Biochemist: A tryptophan on a helix stands out at this site on the target, a ferredoxin from the TACK group of archaea. The binder is an antibody Fv.

Target sequence: MVSYNIIVDRRLCKGCSICVEVCPRKALKMNGVCKETGYPNPVLTGECVGCRLCMWFCPDQAIAVEKVTR

Starting heavy and light chains: VH: QVQLQESGPGLVKPSETLSVTCTVSGGSISEDIIMLGWIRQPPGKGLEWIGSIFNGRHPFYNPSLKSRVTISVDTSKNQFSLKLSSVTAADTAVYYCARQSRGRGPGRPRGGPAGIDHWGQGTLVTVSS VL: DIQMTQSPSTLSASVGDSVTITCRASQSVYGMVAWYQQKPGKAPKLLIYKGSYLQSGVPSRFSGSGSGTEFTLTISSLQPDDFATYYCQQFYFRYFTFGQGTKLEIK

Predicted complex (target, then binder):
Amino acid sequence: MVSYNIIVDRRLCKGCSICVEVCPRKALKMNGVCKETGYPNPVLTGECVGCRLCMWFCPDQAIAVEKVTR
Amino acid sequence: QVQLQESGPGLVKPSETLSVTCTVSGGSISEDIIMLGWIRQPPGKGLEWIGSIFNGRHPFYNPSLKSRVTISVDTSKNQFSLKLSSVTAADTAVYYCARQSRGRGPGRPRGGPAGIDHWGQGTLVTVSS
Amino acid sequence: DIQMTQSPSTLSASVGDSVTITCRASQSVYGMVAWYQQKPGKAPKLLIYKGSYLQSGVPSRFSGSGSGTEFTLTISSLQPDDFATYYCQQFYFRYFTFGQGTKLEIK
């Protein structure tokens, strides 16, 4: 079974929430926070299908999609 | 060298569907992260983005054209196509296909899109009776 | 969607001049702006991407700058080959909007 996860560089993310808006599965919410910057960060709250739209549109280059094999 | 070339009929009757196909050579359209697009330019006027498709699965259309536009991908022929329905004389334009890829190689998720780095030569489609 | 307003619409200049073309976005585009050159009868050619990065093979007399909502293309020491139409484009958000173009004409 293949699943996907997200990796967020919390210090790069500035909380624009574009990744939430473009996710076709609505699998992200701005539920995280970087303590050092105070910016909200995306957290995976649903099933990621690995499309990588969030990576493409992130202006801060802060989010990546990781394939998880088991 | 990646090259893009548009093909299709140069004349379309009003109310019919305009169809243009882009053939890609010198590179694959099935790369992991690729944005393929269509732009048009009416004679003597500026560029208008029609739509794009991300990784052959996620289309984005100009809201002013959205109800009439479909972009499709055929990876086996290394082609992608534009269909624009219910055309009028206002749809007469040069149609360009376009490719935008990320700047970094495989295994590096950083680096954003670099703008449209590959354009087709353009093909004029005239809408006339 | 994001509107790109380009100015001026026409610019007259002589060989050797320096010129500046401006593009204003209706909201912040985080530097995700590209500039294109187009000559009559030909496809556009990418000059500048991400606001300021020079595309390979483009002469260094072309430069881009800007941030937020305002972006400029500067062409120093104009050459005869530079008389063309220039377009900006934002590609930050999923609707990849072009400016209306600037025609650079020989005076």

Structural biologist: That is Trp56, with Arg52, Leu53 and Phe57 nearby. Every structure and every shift in binding here is a computed prediction, unconfirmed by measurement. Numbering runs sequentially along each chain. I call antibody residues heavy or light; the rest belong to the target.

Biochemist: The first step takes heavy His58 to Tyr and light Tyr30 to Arg. What do the originals touch?

Structural biologist: The histidine lies against Pro24, Cys51 and Leu53, the tyrosine against Pro59. The pair scores above the start and becomes the running best. Heavy Tyr58 covers the same nonpolar patch with a larger ring, while light Arg30 keeps Pro59 and forms a salt bridge with Asp60, despite approaching the like-charged Lys14. Either could be responsible.

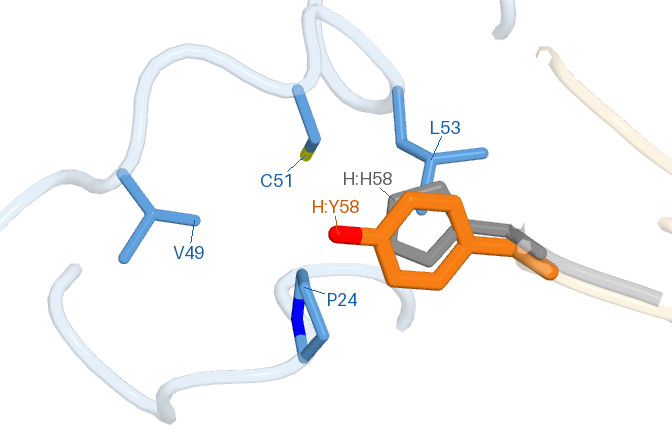
Heavy His58 to Tyr beside Pro24, Cys51 and Leu53, with the old side chain gray, the new one orange and target residues blue. Dashes in these pictures mark polar contacts in a single prediction; the discussion ignores those that don't recur across predictions.

Biochemist: What about light Phe93 to Val with light Phe96 to Tyr?

Structural biologist: The first ring rests on Ile18 and Glu21, the second on Phe57. Computed binding holds level, so the running best stands. Both replacements only graze the target, and light Arg94 forms a salt bridge with Glu21. Those ring contacts may be dispensable.

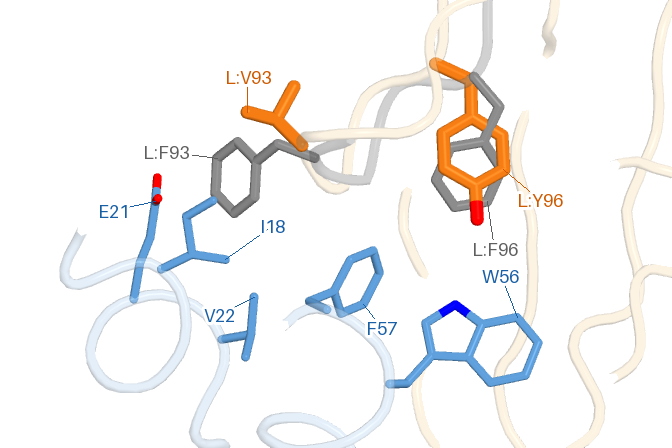
Light Phe93 to Val and light Phe96 to Tyr near Ile18, Glu21 and Phe57.

Biochemist: Next, heavy Phe54 to Leu and heavy Tyr58 to Val?

Structural biologist: Heavy Phe54 meets Arg52, Leu53 and Trp56, and heavy Tyr58 covers the Pro24 patch. The variant scores below the running best. The leucine loses Arg52 and the valine makes no lasting contact, so these smaller side chains probably cannot span the surface.

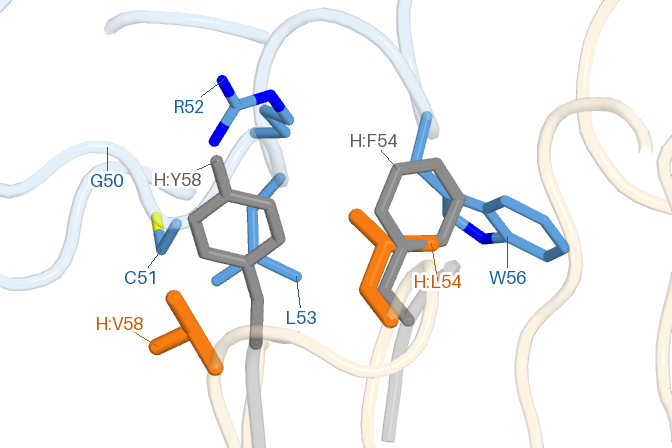
Heavy Phe54 to Leu and heavy Tyr58 to Val near Arg52, Leu53 and Trp56, with the old binder overlaid on the new pose.

Biochemist: And heavy Phe60 to Val with light Phe93 to Ile?

Structural biologist: Heavy Phe60 sits against Leu53 and Phe57; light Phe93 touches Ile18 and Glu21. Computed binding goes down sharply. The isoleucine retains Ile18, but the valine loses both partners. Since shrinking light Phe93 was tolerated earlier, I suspect the missing heavy-chain ring.

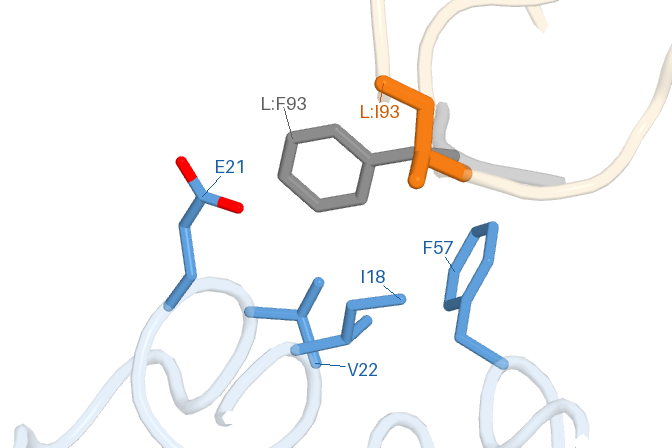
Light Phe93 to Ile near Ile18, Glu21 and Phe57.

Biochemist: Suppose heavy Phe60 goes to Tyr, and light Tyr92 to Pro.

Structural biologist: Heavy Phe60 spans Leu53 and Phe57, while light Tyr92 contacts Ile18 and Pro59. This is predicted to destabilize the complex. Heavy Tyr60 keeps only Leu53, and the proline hardly reaches the target. A hydroxyl may suit that nonpolar spot poorly, though the lost light-chain ring could matter as much.

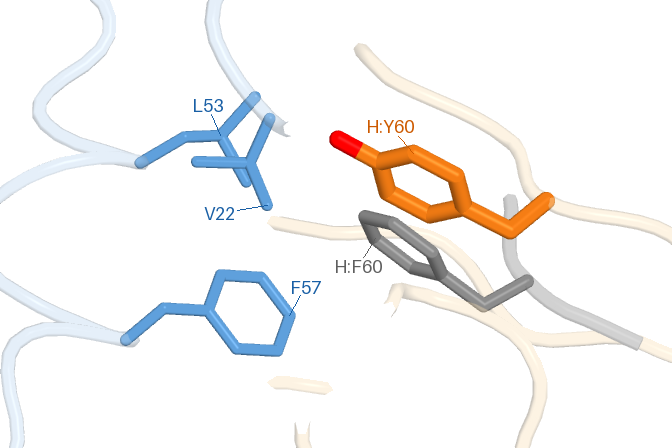
Heavy Phe60 to Tyr near Val22, Leu53 and Phe57.

Biochemist: How about heavy Phe54 to Leu with heavy Gly112 to Thr?

Structural biologist: The phenylalanine lies across Arg52, Leu53 and Trp56, and the glycine just brushes Gln61. Computed binding goes down. The pose shifts, with the leucine keeping all three neighbors and the threonine finding none. A flat ring may fit there better than a branched chain, but the threonine could also be disturbing its loop.

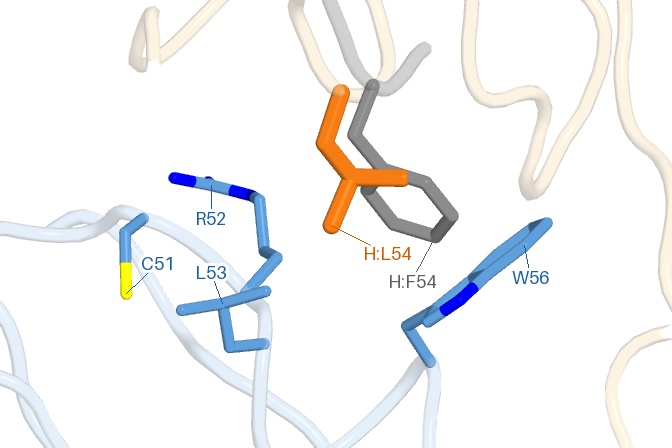
Heavy Phe54 to Leu near Arg52, Leu53 and Trp56, with the old binder overlaid on the new pose.

Biochemist: Now three substitutions: heavy Ile33 to Asp, heavy Gly112 to Ala and heavy Gly115 to Ala.

Structural biologist: The isoleucine leans on Arg52 and Trp56; the glycines make little or no contact. Together the changes are predicted to stabilize the complex, giving a new running best. Heavy Asp33 keeps both neighbors and adds a salt bridge with Arg52, a plausible source of the gain. Neither alanine holds a steady contact here, though they might stiffen CDR-H3.

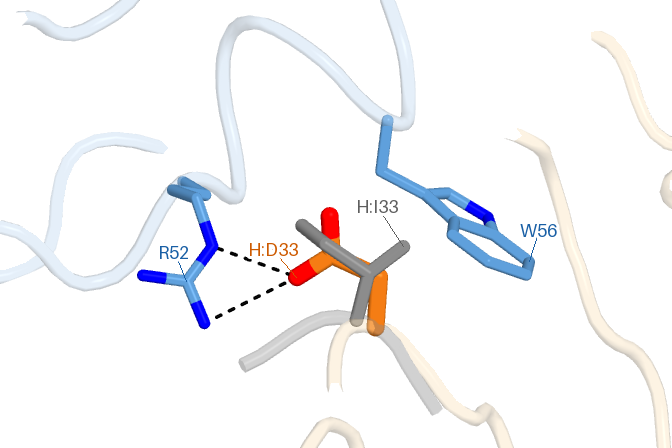
Heavy Ile33 to Asp beside Arg52 and Trp56.

Biochemist: From there, heavy Ser101 to Glu and light Phe93 to Tyr?

Structural biologist: The serine skims Trp56, and the phenylalanine rests on Ile18 and Glu21. The result scores level with the running best, which stays. The glutamate remains marginal, and the tyrosine hydrogen-bonds to Glu21. That bond may merely replace one with water.

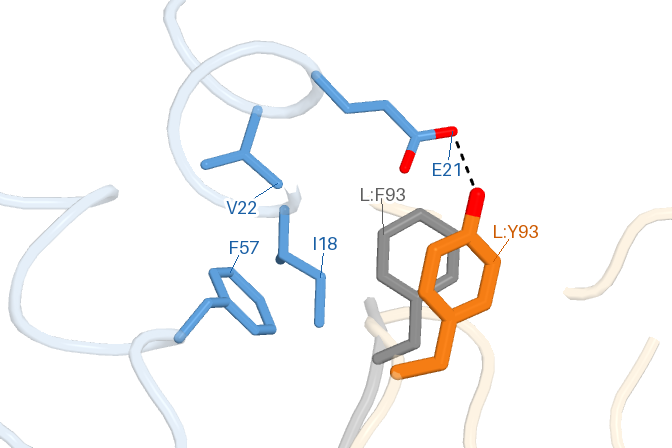
Light Phe93 to Tyr near Ile18 and Glu21.

Biochemist: What if light Phe93 and light Phe96 both go to Ile?

Structural biologist: That removes the rings touching Ile18, Glu21 and Phe57. Computed binding is essentially unchanged, and the running best stays. Light Ile93 makes only glancing contact and light Ile96 nothing steady, again suggesting that these rings contribute little.

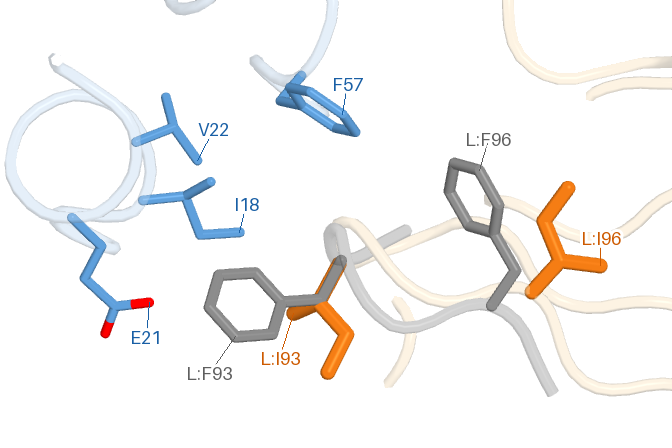
Light Phe93 to Ile and light Phe96 to Ile near Ile18, Glu21 and Phe57.

Biochemist: And heavy Phe54 to Trp with light Phe93 to Trp?

Structural biologist: The heavy-chain ring meets Arg52, Leu53 and Trp56, the light-chain ring Ile18 and Glu21. This scores below the running best. Both tryptophans keep those partners, and heavy Trp54 adds a hydrogen bond to the Cys51 backbone. However, heavy Asp33 loses Trp56, heavy Tyr58 loses Leu53 and light Arg30 loses Pro59, so the bulk may displace neighbors.

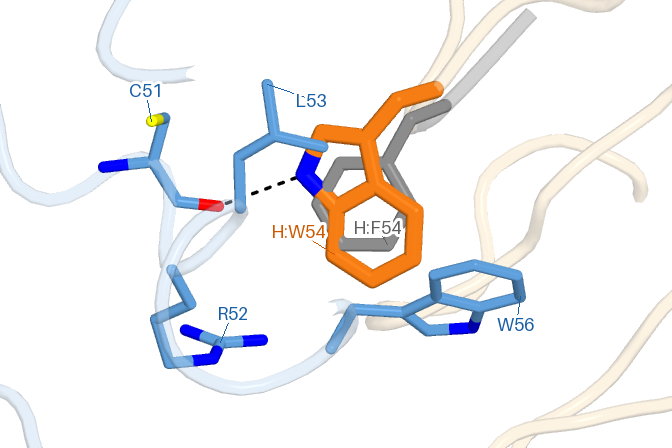
Heavy Phe54 to Trp among Cys51, Arg52, Leu53 and Trp56.

Biochemist: Then heavy Tyr58 to Thr and heavy Pro109 to Gly?

Structural biologist: The tyrosine covers Pro24, Cys51 and Leu53, whereas the proline scarcely meets Gln61. Down goes computed binding. The threonine only brushes Cys51 and Leu53, and the glycine has no lasting contact. Uncovering that patch is the likelier cause, although glycine could loosen the loop.

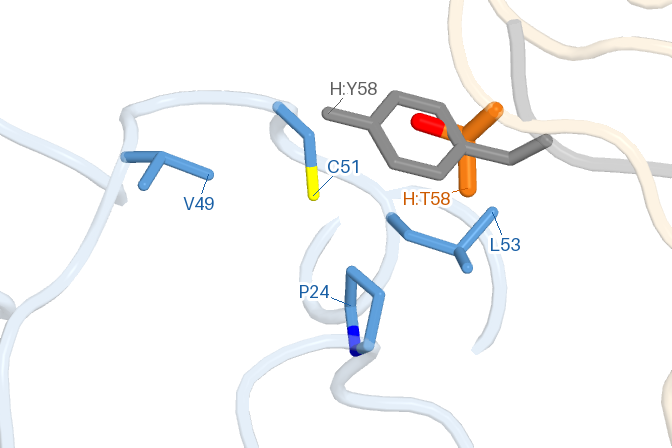
Heavy Tyr58 to Thr near Pro24, Cys51 and Leu53.

Biochemist: Take heavy Asp32 to Thr, heavy Tyr58 to Asn and heavy Arg102 to Ile.

Structural biologist: Heavy Asp32 forms a salt bridge with Arg52, heavy Tyr58 covers its patch, and heavy Arg102 lies on Trp56 and hydrogen-bonds to its backbone. The combination is predicted to destabilize the complex severely. The salt bridge and hydrogen bond vanish, the isoleucine still touches Trp56, and the asparagine reaches only Leu53. The three losses probably add up.

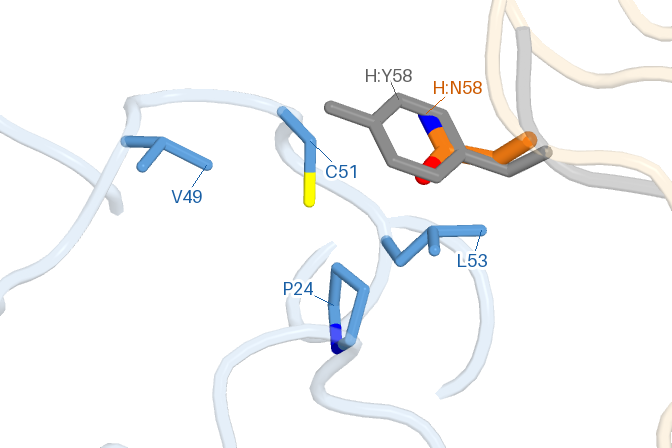
Heavy Tyr58 to Asn near Pro24, Cys51 and Leu53.

Biochemist: What happens with heavy Gln100 to Val and light Arg30 back to Tyr?

Structural biologist: The glutamine touches Trp56; the arginine touches Pro59 and pairs with Asp60. Computed binding barely moves, leaving the running best in place. The valine keeps Trp56, and the tyrosine lies on Cys16 and Pro59. Packing may compensate for the salt bridge, which hints that heavy Tyr58 mattered more in the first step.

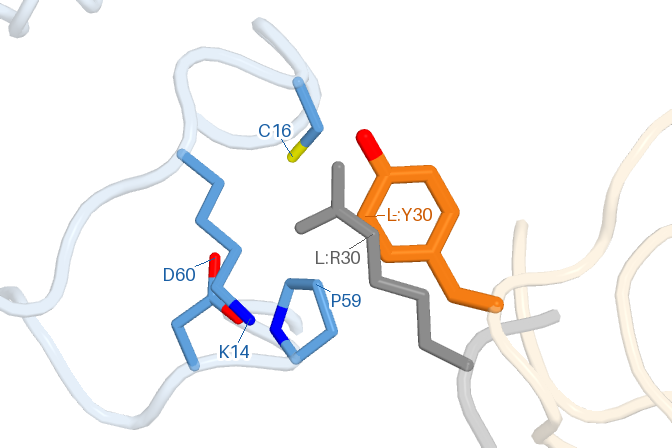
Light Arg30 to Tyr near Cys16, Pro59 and Asp60.

Biochemist: Next is heavy Phe54 to Met with heavy Asn55 to Ser.

Structural biologist: The ring sits on Arg52, Leu53 and Trp56, and the asparagine grazes Cys51 and Arg52. This scores far below the running best. Methionine keeps the ring's partners and serine skims Cys51, but heavy Asp33 loses Trp56 and Arg52, salt bridge included. The original pair may hold that arrangement together.

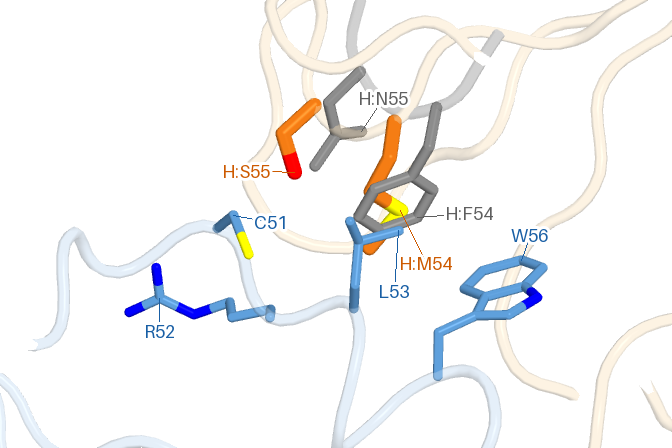
Heavy Phe54 to Met and heavy Asn55 to Ser near Cys51, Arg52, Leu53 and Trp56.

Biochemist: And heavy Ser101 to Thr with light Phe93 to Gly?

Structural biologist: The serine is at the fringe of Trp56, the phenylalanine against Ile18 and Glu21. Computed binding goes up, and this becomes the running best. Both new residues make only faint contact, while light Arg94 gains Val22 and light Phe96 loses Phe57. Glycine may let CDR-L3 settle differently, but the contacts don't clearly explain the gain.

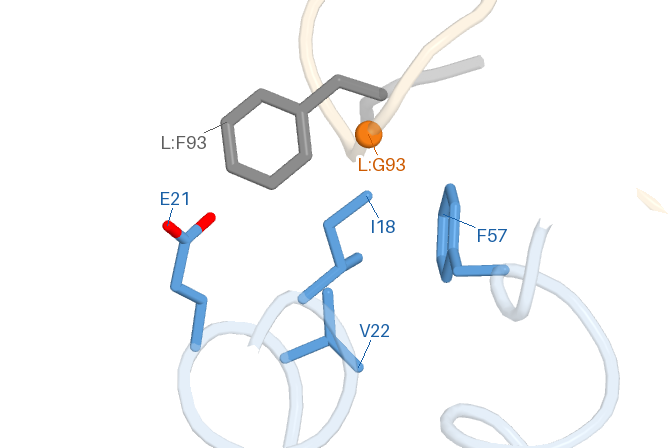
Light Phe93 to Gly near Ile18, Glu21, Val22 and Phe57.

Biochemist: Consider heavy Asn55 to Asp, heavy Tyr58 to Ser and heavy Ala112 to Ile.

Structural biologist: The asparagine brushes Cys51 and Arg52, the tyrosine covers its patch, and the alanine's backbone now hydrogen-bonds to Gln61. The variant falls far below the running best in score. The aspartate gains a salt bridge with Arg52, but the serine keeps only Leu53, and the isoleucine touches Gln61 without the hydrogen bond. Those losses apparently outweigh an extra charge pair.

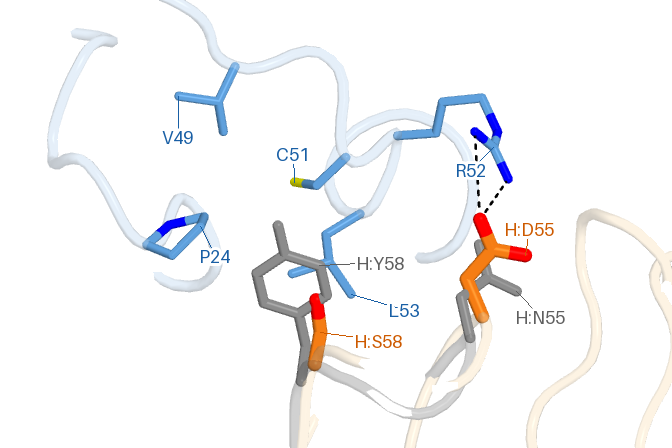
Heavy Tyr58 to Ser and heavy Asn55 to Asp near Pro24, Cys51, Arg52 and Leu53.

Biochemist: What of heavy Phe60 to Leu, heavy Pro113 to Ile and light Arg94 to Ile?

Structural biologist: Heavy Phe60 meets Leu53 and Phe57, and heavy Pro113 skims Trp56 and Cys58. Light Arg94 lies on Val22 and Phe57 and hydrogen-bonds to the Glu21 backbone. The trio is predicted to destabilize the complex. Both isoleucines make contact, sharing Phe57, but the hydrogen bond is gone and the leucine misses Leu53. Added nonpolar contact seems not to repay that.

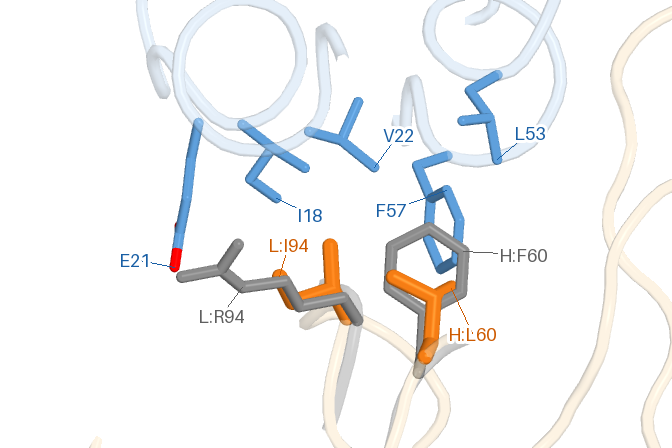
Light Arg94 to Ile and heavy Phe60 to Leu near Glu21, Val22, Leu53 and Phe57.

Biochemist: And heavy Gln100 to Ile with heavy Arg110 to Gly?

Structural biologist: The glutamine lies against Trp56, while the arginine only grazes Gln61. Computed binding goes down. The isoleucine loses Trp56, the glycine makes faint contact, and other contacts rearrange. Valine was tolerated at heavy 100, so the trouble may be isoleucine's shape or a more flexible loop.

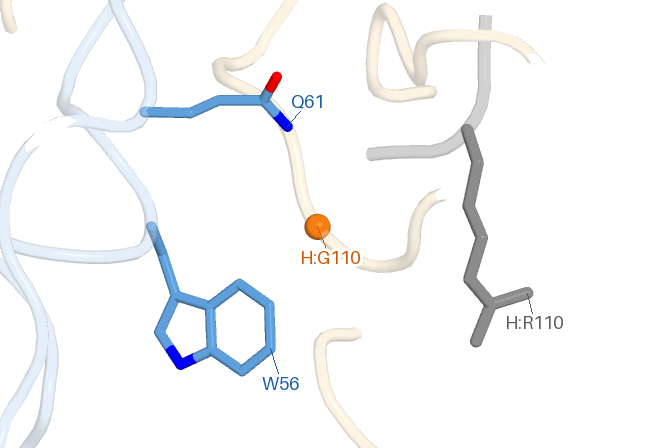
Heavy Arg110 to Gly near Trp56 and Gln61, with the old binder overlaid on the new pose.

Biochemist: Which design is best overall?

Structural biologist: The one carrying heavy Asp33, Tyr58, Thr101, Ala112 and Ala115 with light Arg30 and Gly93. It scores far above the start, and its interface is predicted with confidence.

Final heavy and light chains: VH: QVQLQESGPGLVKPSETLSVTCTVSGGSISEDDIMLGWIRQPPGKGLEWIGSIFNGRYPFYNPSLKSRVTISVDTSKNQFSLKLSSVTAADTAVYYCARQTRGRGPGRPRGAPAAIDHWGQGTLVTVSS VL: DIQMTQSPSTLSASVGDSVTITCRASQSVRGMVAWYQQKPGKAPKLLIYKGSYLQSGVPSRFSGSGSGTEFTLTISSLQPDDFATYYCQQFYGRYFTFGQGTKLEIK

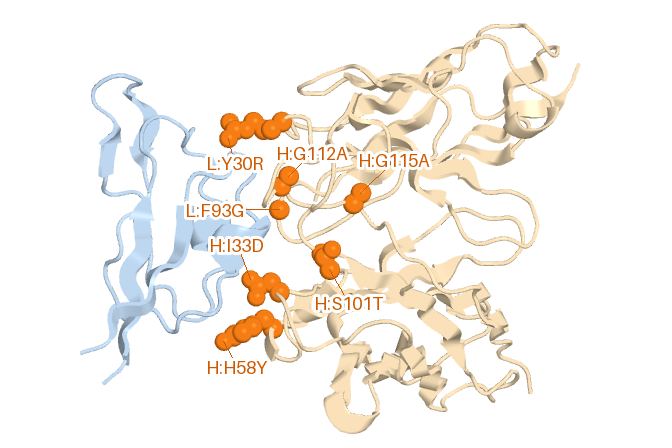
The whole final complex, with the target pale blue, the binder pale orange and side chains that differ from the start as orange spheres.

Biochemist: So what does this target want from a binder?

Structural biologist: The predictions favor three heavy-chain aromatic rings around Leu53: Phe54 toward Arg52 and Trp56, Tyr58 over Pro24 and Cys51, and Phe60 against Phe57. They also favor acidic side chains near Arg52, notably heavy Asp33, and hydrogen bonds to the target backbone from heavy Arg102 and light Arg94. Light Tyr92 on Ile18 and Pro59 looks worth keeping, as does a small residue at heavy 112. Light 30 accepts arginine or tyrosine, and light 93 and 96 need no ring.

Substitutions always came in groups, so individual roles remain inferences. Still, the predictions argue against shrinking the three heavy-chain rings, enlarging heavy Phe54 or Phe60, or trading those backbone hydrogen bonds for nonpolar bulk.